Student: The target is a STAS domain protein from Methanoregulaceae: MELQCENRGEIRVVRVSGRIDSSNADEFSRDIRRVITGGSRQLLLDFAGVPYINSAGLRAVLVAAKSLKMPGDRCVICGLSPEVKEIFELAGFMNILRTYPSVDDAITHW

The starting antibody Fv is: VH: EVQLLESGGGLVQPGGSLRLTCATSGFSISNFYMSWVRQAPGKGLEWVSSYSASLDRQYYADSVKGRFTISRDNSKSTLSLHMNSLRAEDSALYFCAKLTFLPASEDSLTSWGQGTLVTVSS VL: DIQMTQSPSTLSASVGDRVTITCRASQSTDGDRAWYQQKPGKAPKLLIYYTNNLESGVPSRFSGSGSGTEFTLTISSLQPDDFATYYCQHISPRSITFGQGTKVEIK

A model of the two together, with the target as the first chain:
């Protein structure tokens, strides 16, 4: 599992690649936390390369979303596969997170 | 406050049809995985059907596949279960449920209705 | 699909007893595991989620544990309000399964 970060204007785009499971969920959580503590308040998580995520990985996303709840902050997800989208839905994330099909779609509706 | 209220149960003959309705409030039904779970008298809980809002997909237990249809109406915040070709073994208390496995917020917590009774008897 | 088998099916106990209910999955799971309490004529009430997390408002005498294929619900000191039927549940996309239930009744 790897994270690649880039900026699209004020938006920090974090591309996540690979499975998020028990072997790497702590690493994922630490890496996401590092992005947020680095000052990024406009966060786009691109999950196009993520075929699976477990409950520990979902907790890391939840912590990220909760830390970006101040006025002007934003945390958006894109690129969810059908399987991962159902996991997000079952976890109740569709009620608290805006999702889009792709990076370009998310940025267009920013 | 999250509320789920089932209705439409009753007595029906074998081979008959019923439509159950679950009225929801306190959350956006378009954001949640919604399920029907039934319980025959003196028996355990049995999953019947689920609706994935995000994928607009319906899932069914093998015992009801082809006879039951789950649907939802976002504008009325309702979940429905159309039951056809009813059998005696379909007699049960039918619960509407909002099921989650990670409570992302208070709105995402698991919630159950009170159930509506379906009796299939000649 | 995941099948959940509870044991025992019925358990007779006295107030103050330590009660343990076991649920076994047909295969090892990385999904969420929950425990519900149900009293006659009522909807199930969530007690435990994520194997060992107490739902808000649930007394601390309830606890959950387990890994792989075996999970347990423990009531450390049974109270009169705890005589009920208990169900384990596995939930993931497309896989919602309940155990057959364990009735806890007064000895």

Tutor: All structures and binding outcomes here are computer predictions, not measurements.

Student: Numbering each chain sequentially, with H: for heavy, L: for light and no prefix for the target, H:Ser52 in CDR-H2 hydrogen-bonds to Glu89. Any binding penalty from H:Ser52Asn?

Tutor: Yes, a large predicted penalty, so the start remains our reference, the best design so far. The variant has no reliable placement on the target. Perhaps the longer amide cannot fit where the small hydroxyl meets Glu89.

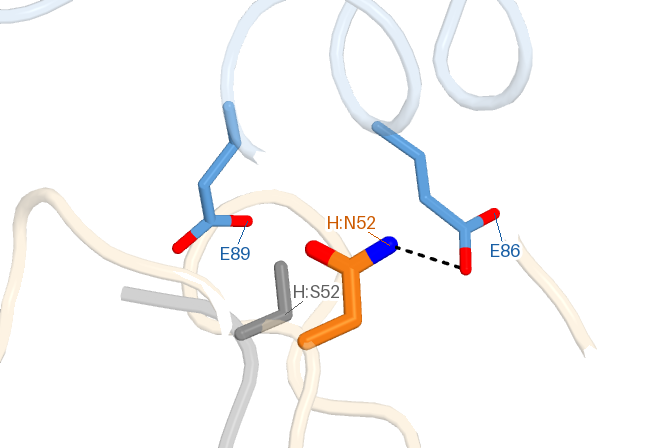
H:Ser52Asn near Glu86 and Glu89, with the old side chain gray, the new one orange and target residues blue. These views use one predicted model apiece and draw its polar contacts as dashes; the text counts only contacts that most of the models share.

Student: The next trial combines H:Ser52Lys, H:Arg57Leu, H:Phe101Ile and L:Ser92Phe. H:Ser52 bonds to Glu89, H:Arg57 has no stable contact, and L:Ser92 grazes Leu90. H:Phe101 lies against Leu58, Leu90 and Ala91, with a backbone bond to Leu90. Is the effect on affinity positive, negative or null?

Tutor: Strongly negative in the prediction, with no trustworthy bound structure. Crowding at H:52 could contribute, but no single substitution can be blamed.

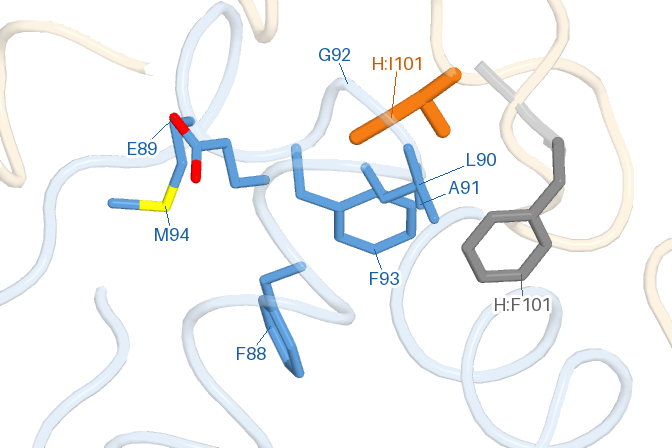
H:Phe101Ile laid onto the earlier design's pose, near Leu90, Ala91 and Phe93.

Student: H:Asn31 in CDR-H1 touches Met94 and hydrogen-bonds to Asn95. Does H:Asn31Trp loosen the binder's hold?

Tutor: No, the predicted hold becomes firmer, and this is the new reference. Tryptophan loses the hydrogen bond but rests against both residues, and its broad ring probably buries more surface.

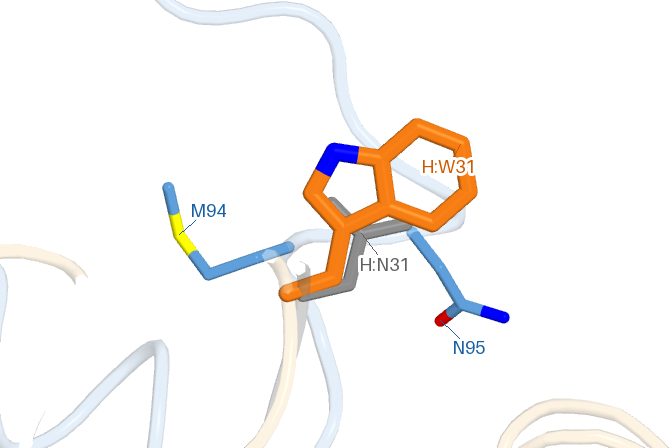
H:Asn31Trp beside Met94 and Asn95.

Student: H:Leu55 in CDR-H2 sits against Pro82 and Glu86. Judge H:Leu55Thr: does binding drop?

Tutor: No, predicted binding climbs, and the substitution joins the reference. Threonine keeps both contacts and hydrogen-bonds to Glu86, whose carboxylate likely prefers a hydroxyl to a hydrocarbon. Elsewhere, H:Tyr33 gains a backbone bond to Glu89, H:Arg57 a salt bridge with Glu83, and H:Ser108 contact with Gly92.

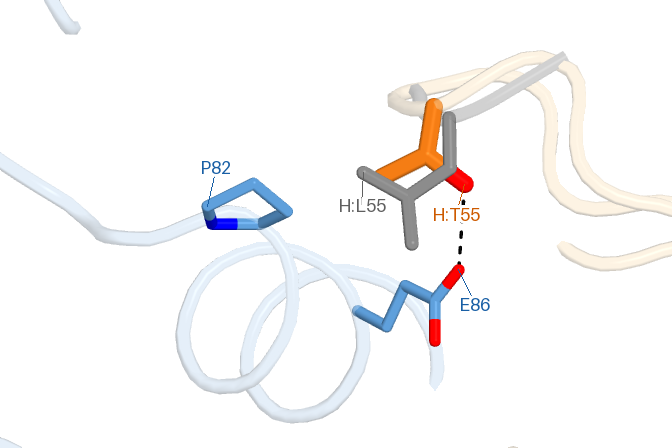
H:Leu55Thr beside Pro82 and Glu86.

Student: Now take H:Trp31Asn, H:Tyr33Leu, L:Arg33Ile and L:Ile96Phe together. H:Trp31 touches Met94 and Asn95, H:Tyr33 touches Glu89 and Leu90, and neither light residue has a lasting contact. Would this count as affinity maturation?

Tutor: Yes, computed affinity matures, and all four enter the reference. L:Phe96 in CDR-L3 reaches Leu90, while H:Leu33 keeps only Glu89. H:Asn31 lets go of Met94 and bonds to Asn95 again. L:Asp30 gains a bond to the Ser22 backbone and L:Arg94 a salt bridge with Glu86, though H:Phe101 loses Leu58 and Ala91, and H:Ser108 loses Gly92. Covering hydrophobic Leu90 with a ring may help, but the credit belongs to the set.

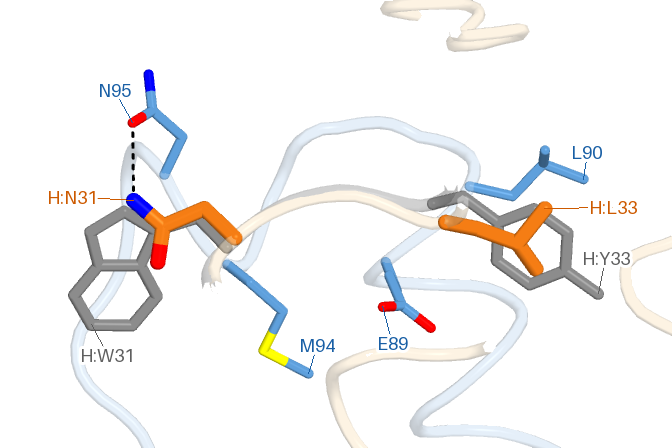
H:Trp31Asn and H:Tyr33Leu with Glu89, Leu90, Met94 and Asn95.

Student: H:Phe32 rests on Asn95. H:Thr100 only skims Glu89 through Gly92, as L:Asp32 does Tyr52 and L:Ser92 does Leu90. Would I regret ordering H:Phe32Tyr, H:Thr100Val, L:Asp32Tyr and L:Ser92Lys together?

Tutor: Not really; predicted binding is about the same, so the reference stays. L:Tyr32 meets Tyr52 and Ile87 and bonds to the Ile53 backbone, while the other three make only glancing contact. H:Pro103 gains Leu62, but the bonds from H:Leu33 to Glu89 and L:Asp30 to Ser22 disappear. Gains and losses may cancel.

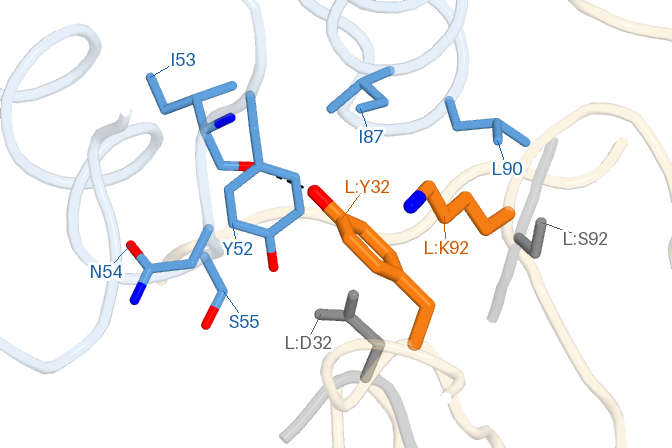
L:Asp32Tyr and L:Ser92Lys near Tyr52, Ile53, Ile87 and Leu90.

Student: H:Ser52 and H:Ala53 bond to Glu89, and L:Asn53 to Arg59. L:Asp30 bonds to Ser22 and touches Asp21 and Asn54. Any penalty from combining H:Ser52Thr, H:Ala53Glu, L:Asp30Ile and L:Asn53Thr?

Tutor: Yes, a large one is predicted. H:Thr52 bonds to Glu86 instead of Glu89, and L:Ile30 trades its partners for Tyr52, while H:Glu53 and L:Thr53 keep their bonds. Lost hydrogen bonds and a new negative charge near Glu89 are plausible causes that this trial cannot separate.

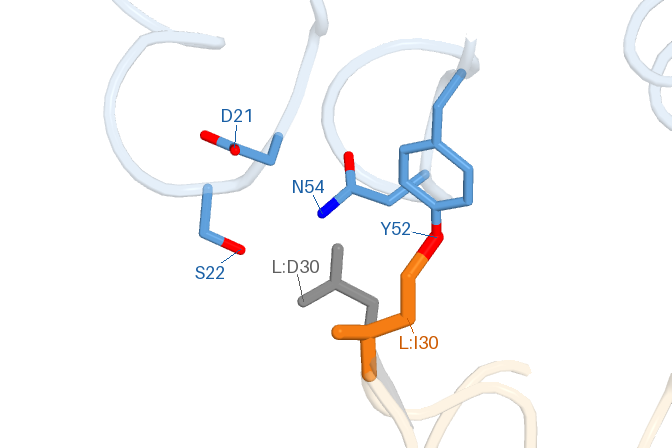
L:Asp30Ile among Asp21, Ser22, Tyr52 and Asn54.

Student: H:Leu33 leans on Glu89 and bonds to it through the backbone. Is H:Leu33Ile positive, negative or null for affinity?

Tutor: Sharply negative, as modelled. Isoleucine adds Leu90, and H:Asn31 and H:Phe101 regain hydrophobic contacts, but the backbone bond goes, along with those from L:Asp30 to Ser22. Branching next to the backbone may shift the loop, at a cost that extra packing does not repay.

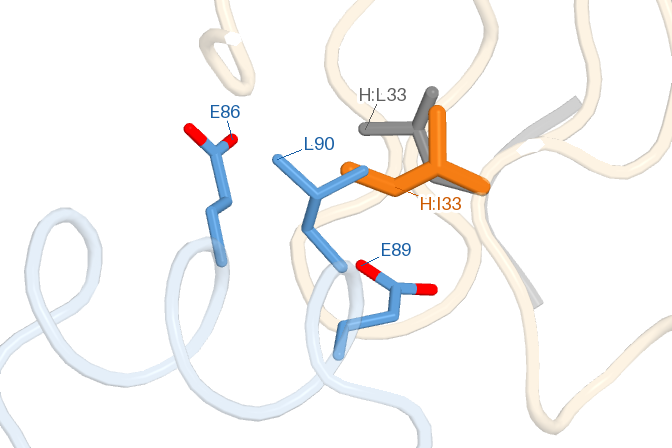
H:Leu33Ile with Glu86, Glu89 and Leu90.

Student: H:Ala104 in CDR-H3 just brushes Leu62. Does H:Ala104Leu reduce the hold on the target?

Tutor: Yes, the expected hold is reduced. Leucine reaches Arg59 and Leu62, while L:Asp30 loses Asn54. The added bulk may nudge the binder out of position.

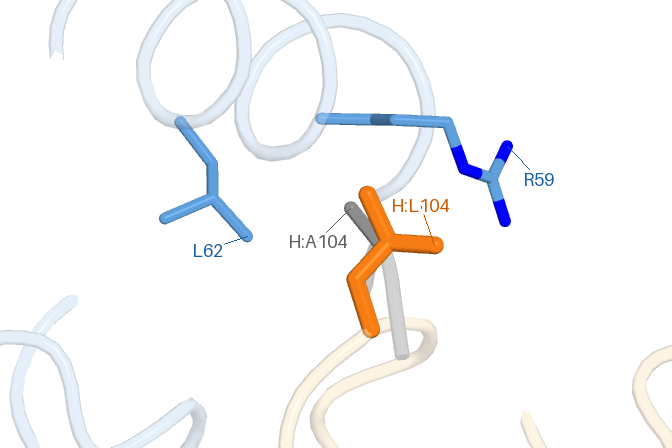
H:Ala104Leu beside Arg59 and Leu62.

Student: H:Thr100 lightly touches Glu89 through Gly92. Judge H:Thr100Ser: does binding drop?

Tutor: Yes, it is predicted to drop. Serine no longer skims Glu89. L:Pro93 gains Ile87, but H:Leu33 loses its bond to Glu89 and L:Asp30 its bond to the Ser22 backbone. Threonine's methyl may help shape CDR-H3.

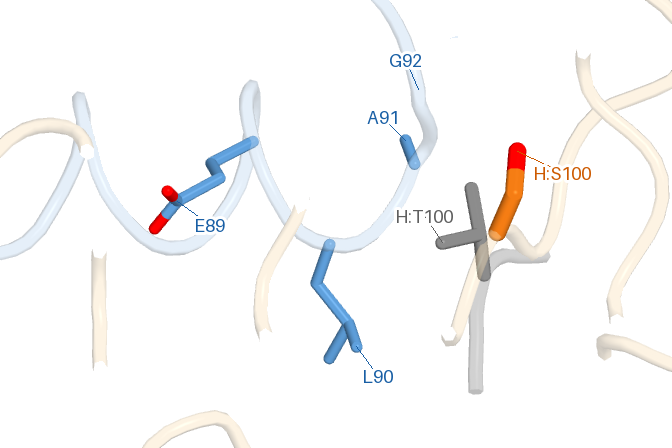
H:Thr100Ser near Glu89, Leu90, Ala91 and Gly92.

Student: L:Arg94 in CDR-L3 forms a salt bridge with Glu86. Would L:Arg94Tyr mature affinity?

Tutor: No, it erodes predicted affinity. Tyrosine scarcely reaches Glu83 and Glu86. L:Pro93 picks up Ile87, but H:Asn31, H:Leu33 and L:Asp30 each lose a hydrogen bond. Accommodating the rigid ring may disturb the wider interface.

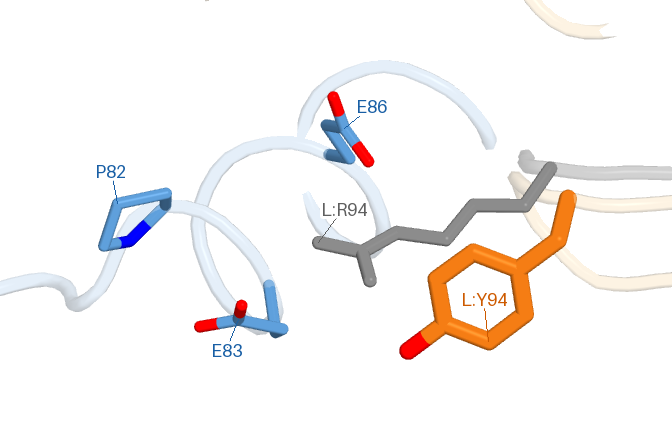
L:Arg94Tyr near Pro82, Glu83 and Glu86.

Student: Is L:Arg94Ala, at that same salt bridge, something I'd regret ordering?

Tutor: Not really; computed binding is essentially unchanged, and the reference keeps arginine. Alanine makes no persistent contact, and the other contacts survive. The bridge thus seems dispensable, which suggests that tyrosine's penalty comes from its ring.

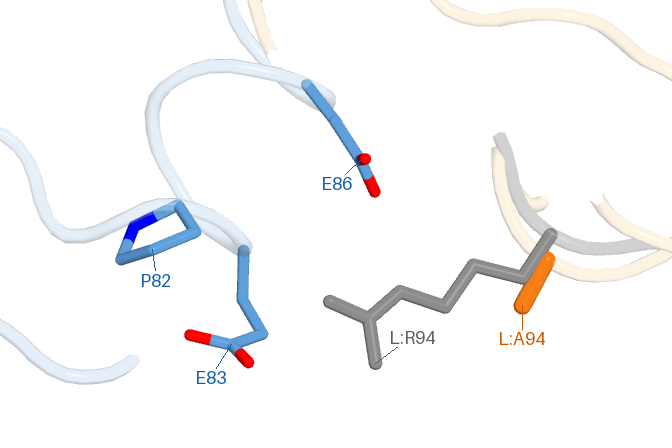
L:Arg94Ala near Pro82, Glu83 and Glu86.

Student: H:Thr55 touches Pro82 and hydrogen-bonds to Glu86. Any penalty from H:Thr55Leu?

Tutor: Yes, a large predicted penalty. Leucine touches both residues but cannot make that bond. H:Ser52 gains a bond to Glu86, while H:Leu33 loses its own to Glu89. Both directions of this swap favor threonine, probably for its hydroxyl and smaller size.

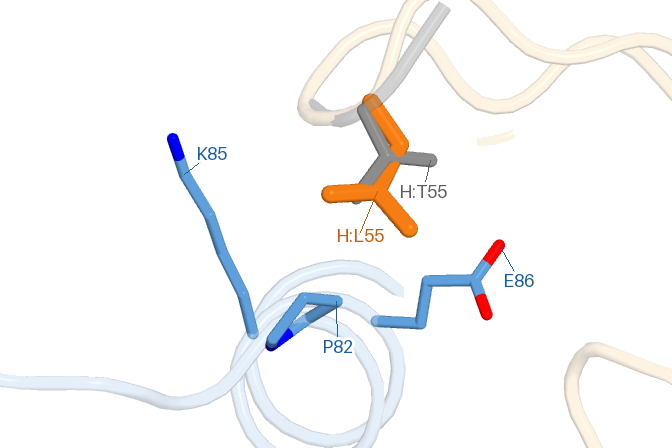
H:Thr55Leu with Pro82, Lys85 and Glu86.

Student: H:Leu102 in CDR-H3 nestles against Leu62 and Phe93. Is H:Leu102Ile positive, negative or null?

Tutor: Negative for predicted affinity. Isoleucine moves to Ser55, Leu58 and Ala91, while L:Tyr49 gains a bond to Arg59 and L:Asp30 loses Asn54. Both side chains are hydrophobic, so shape likely decides the fit.

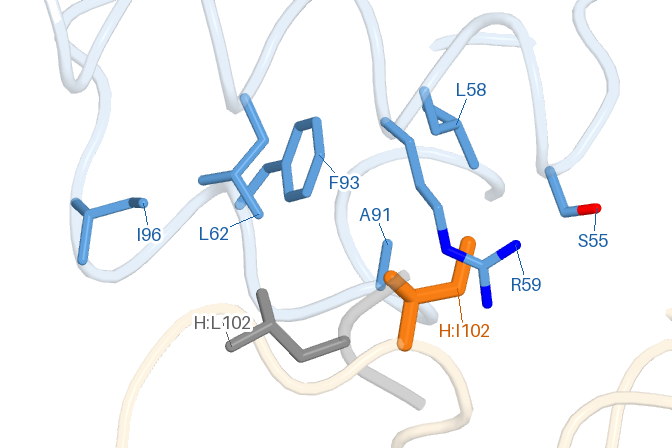
H:Leu102Ile among Ser55, Leu58, Leu62, Ala91 and Phe93.

Student: H:Ala53 bonds to Glu89 through its backbone. Does H:Ala53Leu weaken the hold?

Tutor: Yes, the modelled hold is greatly reduced. Leucine hardly meets Glu89, and H:Leu33 loses that residue entirely. L:Asp30 also loses its bond to the Ser22 backbone, though L:Pro93 gains Ile87. The larger side chain probably pries open the site around Glu89.

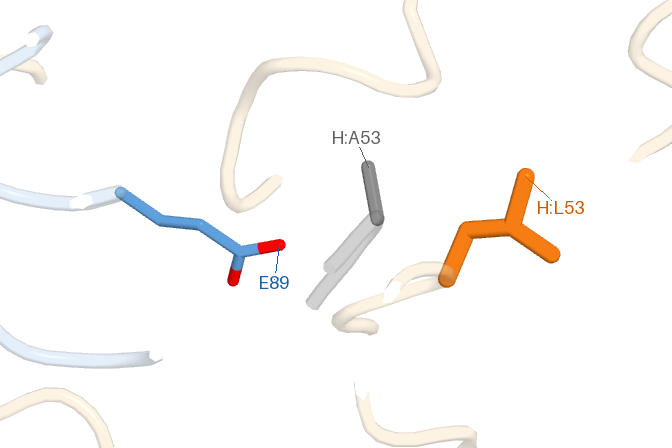
H:Ala53Leu beside Glu89.

Student: Which design is best overall?

Tutor: The reference carrying H:Tyr33Leu, H:Leu55Thr, L:Arg33Ile and L:Ile96Phe, which is predicted to bind far better than the start: VH: EVQLLESGGGLVQPGGSLRLTCATSGFSISNFLMSWVRQAPGKGLEWVSSYSASTDRQYYADSVKGRFTISRDNSKSTLSLHMNSLRAEDSALYFCAKLTFLPASEDSLTSWGQGTLVTVSS VL: DIQMTQSPSTLSASVGDRVTITCRASQSTDGDIAWYQQKPGKAPKLLIYYTNNLESGVPSRFSGSGSGTEFTLTISSLQPDDFATYYCQHISPRSFTFGQGTKVEIK

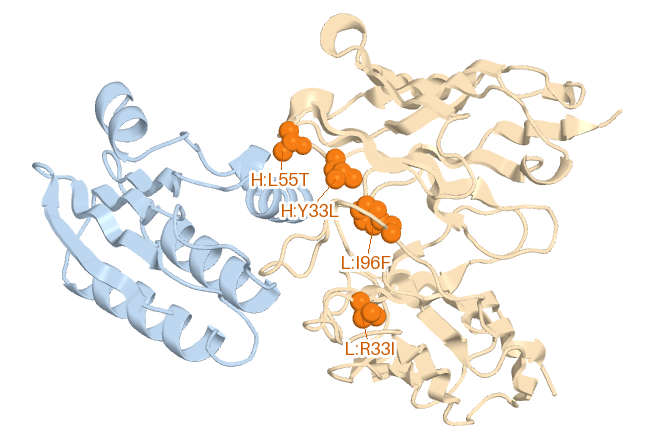
The whole final complex, with the target pale blue, the binder pale orange and side chains that differ from the start as orange spheres.

Student: What does this target want from a binder?

Tutor: The predictions favor close hydrogen bonding to two helical glutamates. Glu89 is held by H:Ser52, H:Ser54 and the backbones of H:Leu33 and H:Ala53, and Glu86 by H:Thr55 and H:Tyr59. That suggests small residues at H:52 and H:53, a compact hydroxyl at H:55, and no need for a salt bridge from L:94.

They also favor well-fitted hydrophobic cover: H:Phe101, L:Ile91, L:Pro93 and L:Phe96 around Leu90, and H:Leu102 on Leu62 and Phe93. Polar L:Asp30 meets Ser22, though its contribution is not isolated. At H:31, tryptophan beats asparagine in the starting design but is untested in the final one.

They argue against bulk at H:52, H:53 and H:104, isoleucine for leucine at H:33 and H:102, serine at H:100, and tyrosine at L:94. Added packing is not expected to help when it disrupts the bonds around Glu89.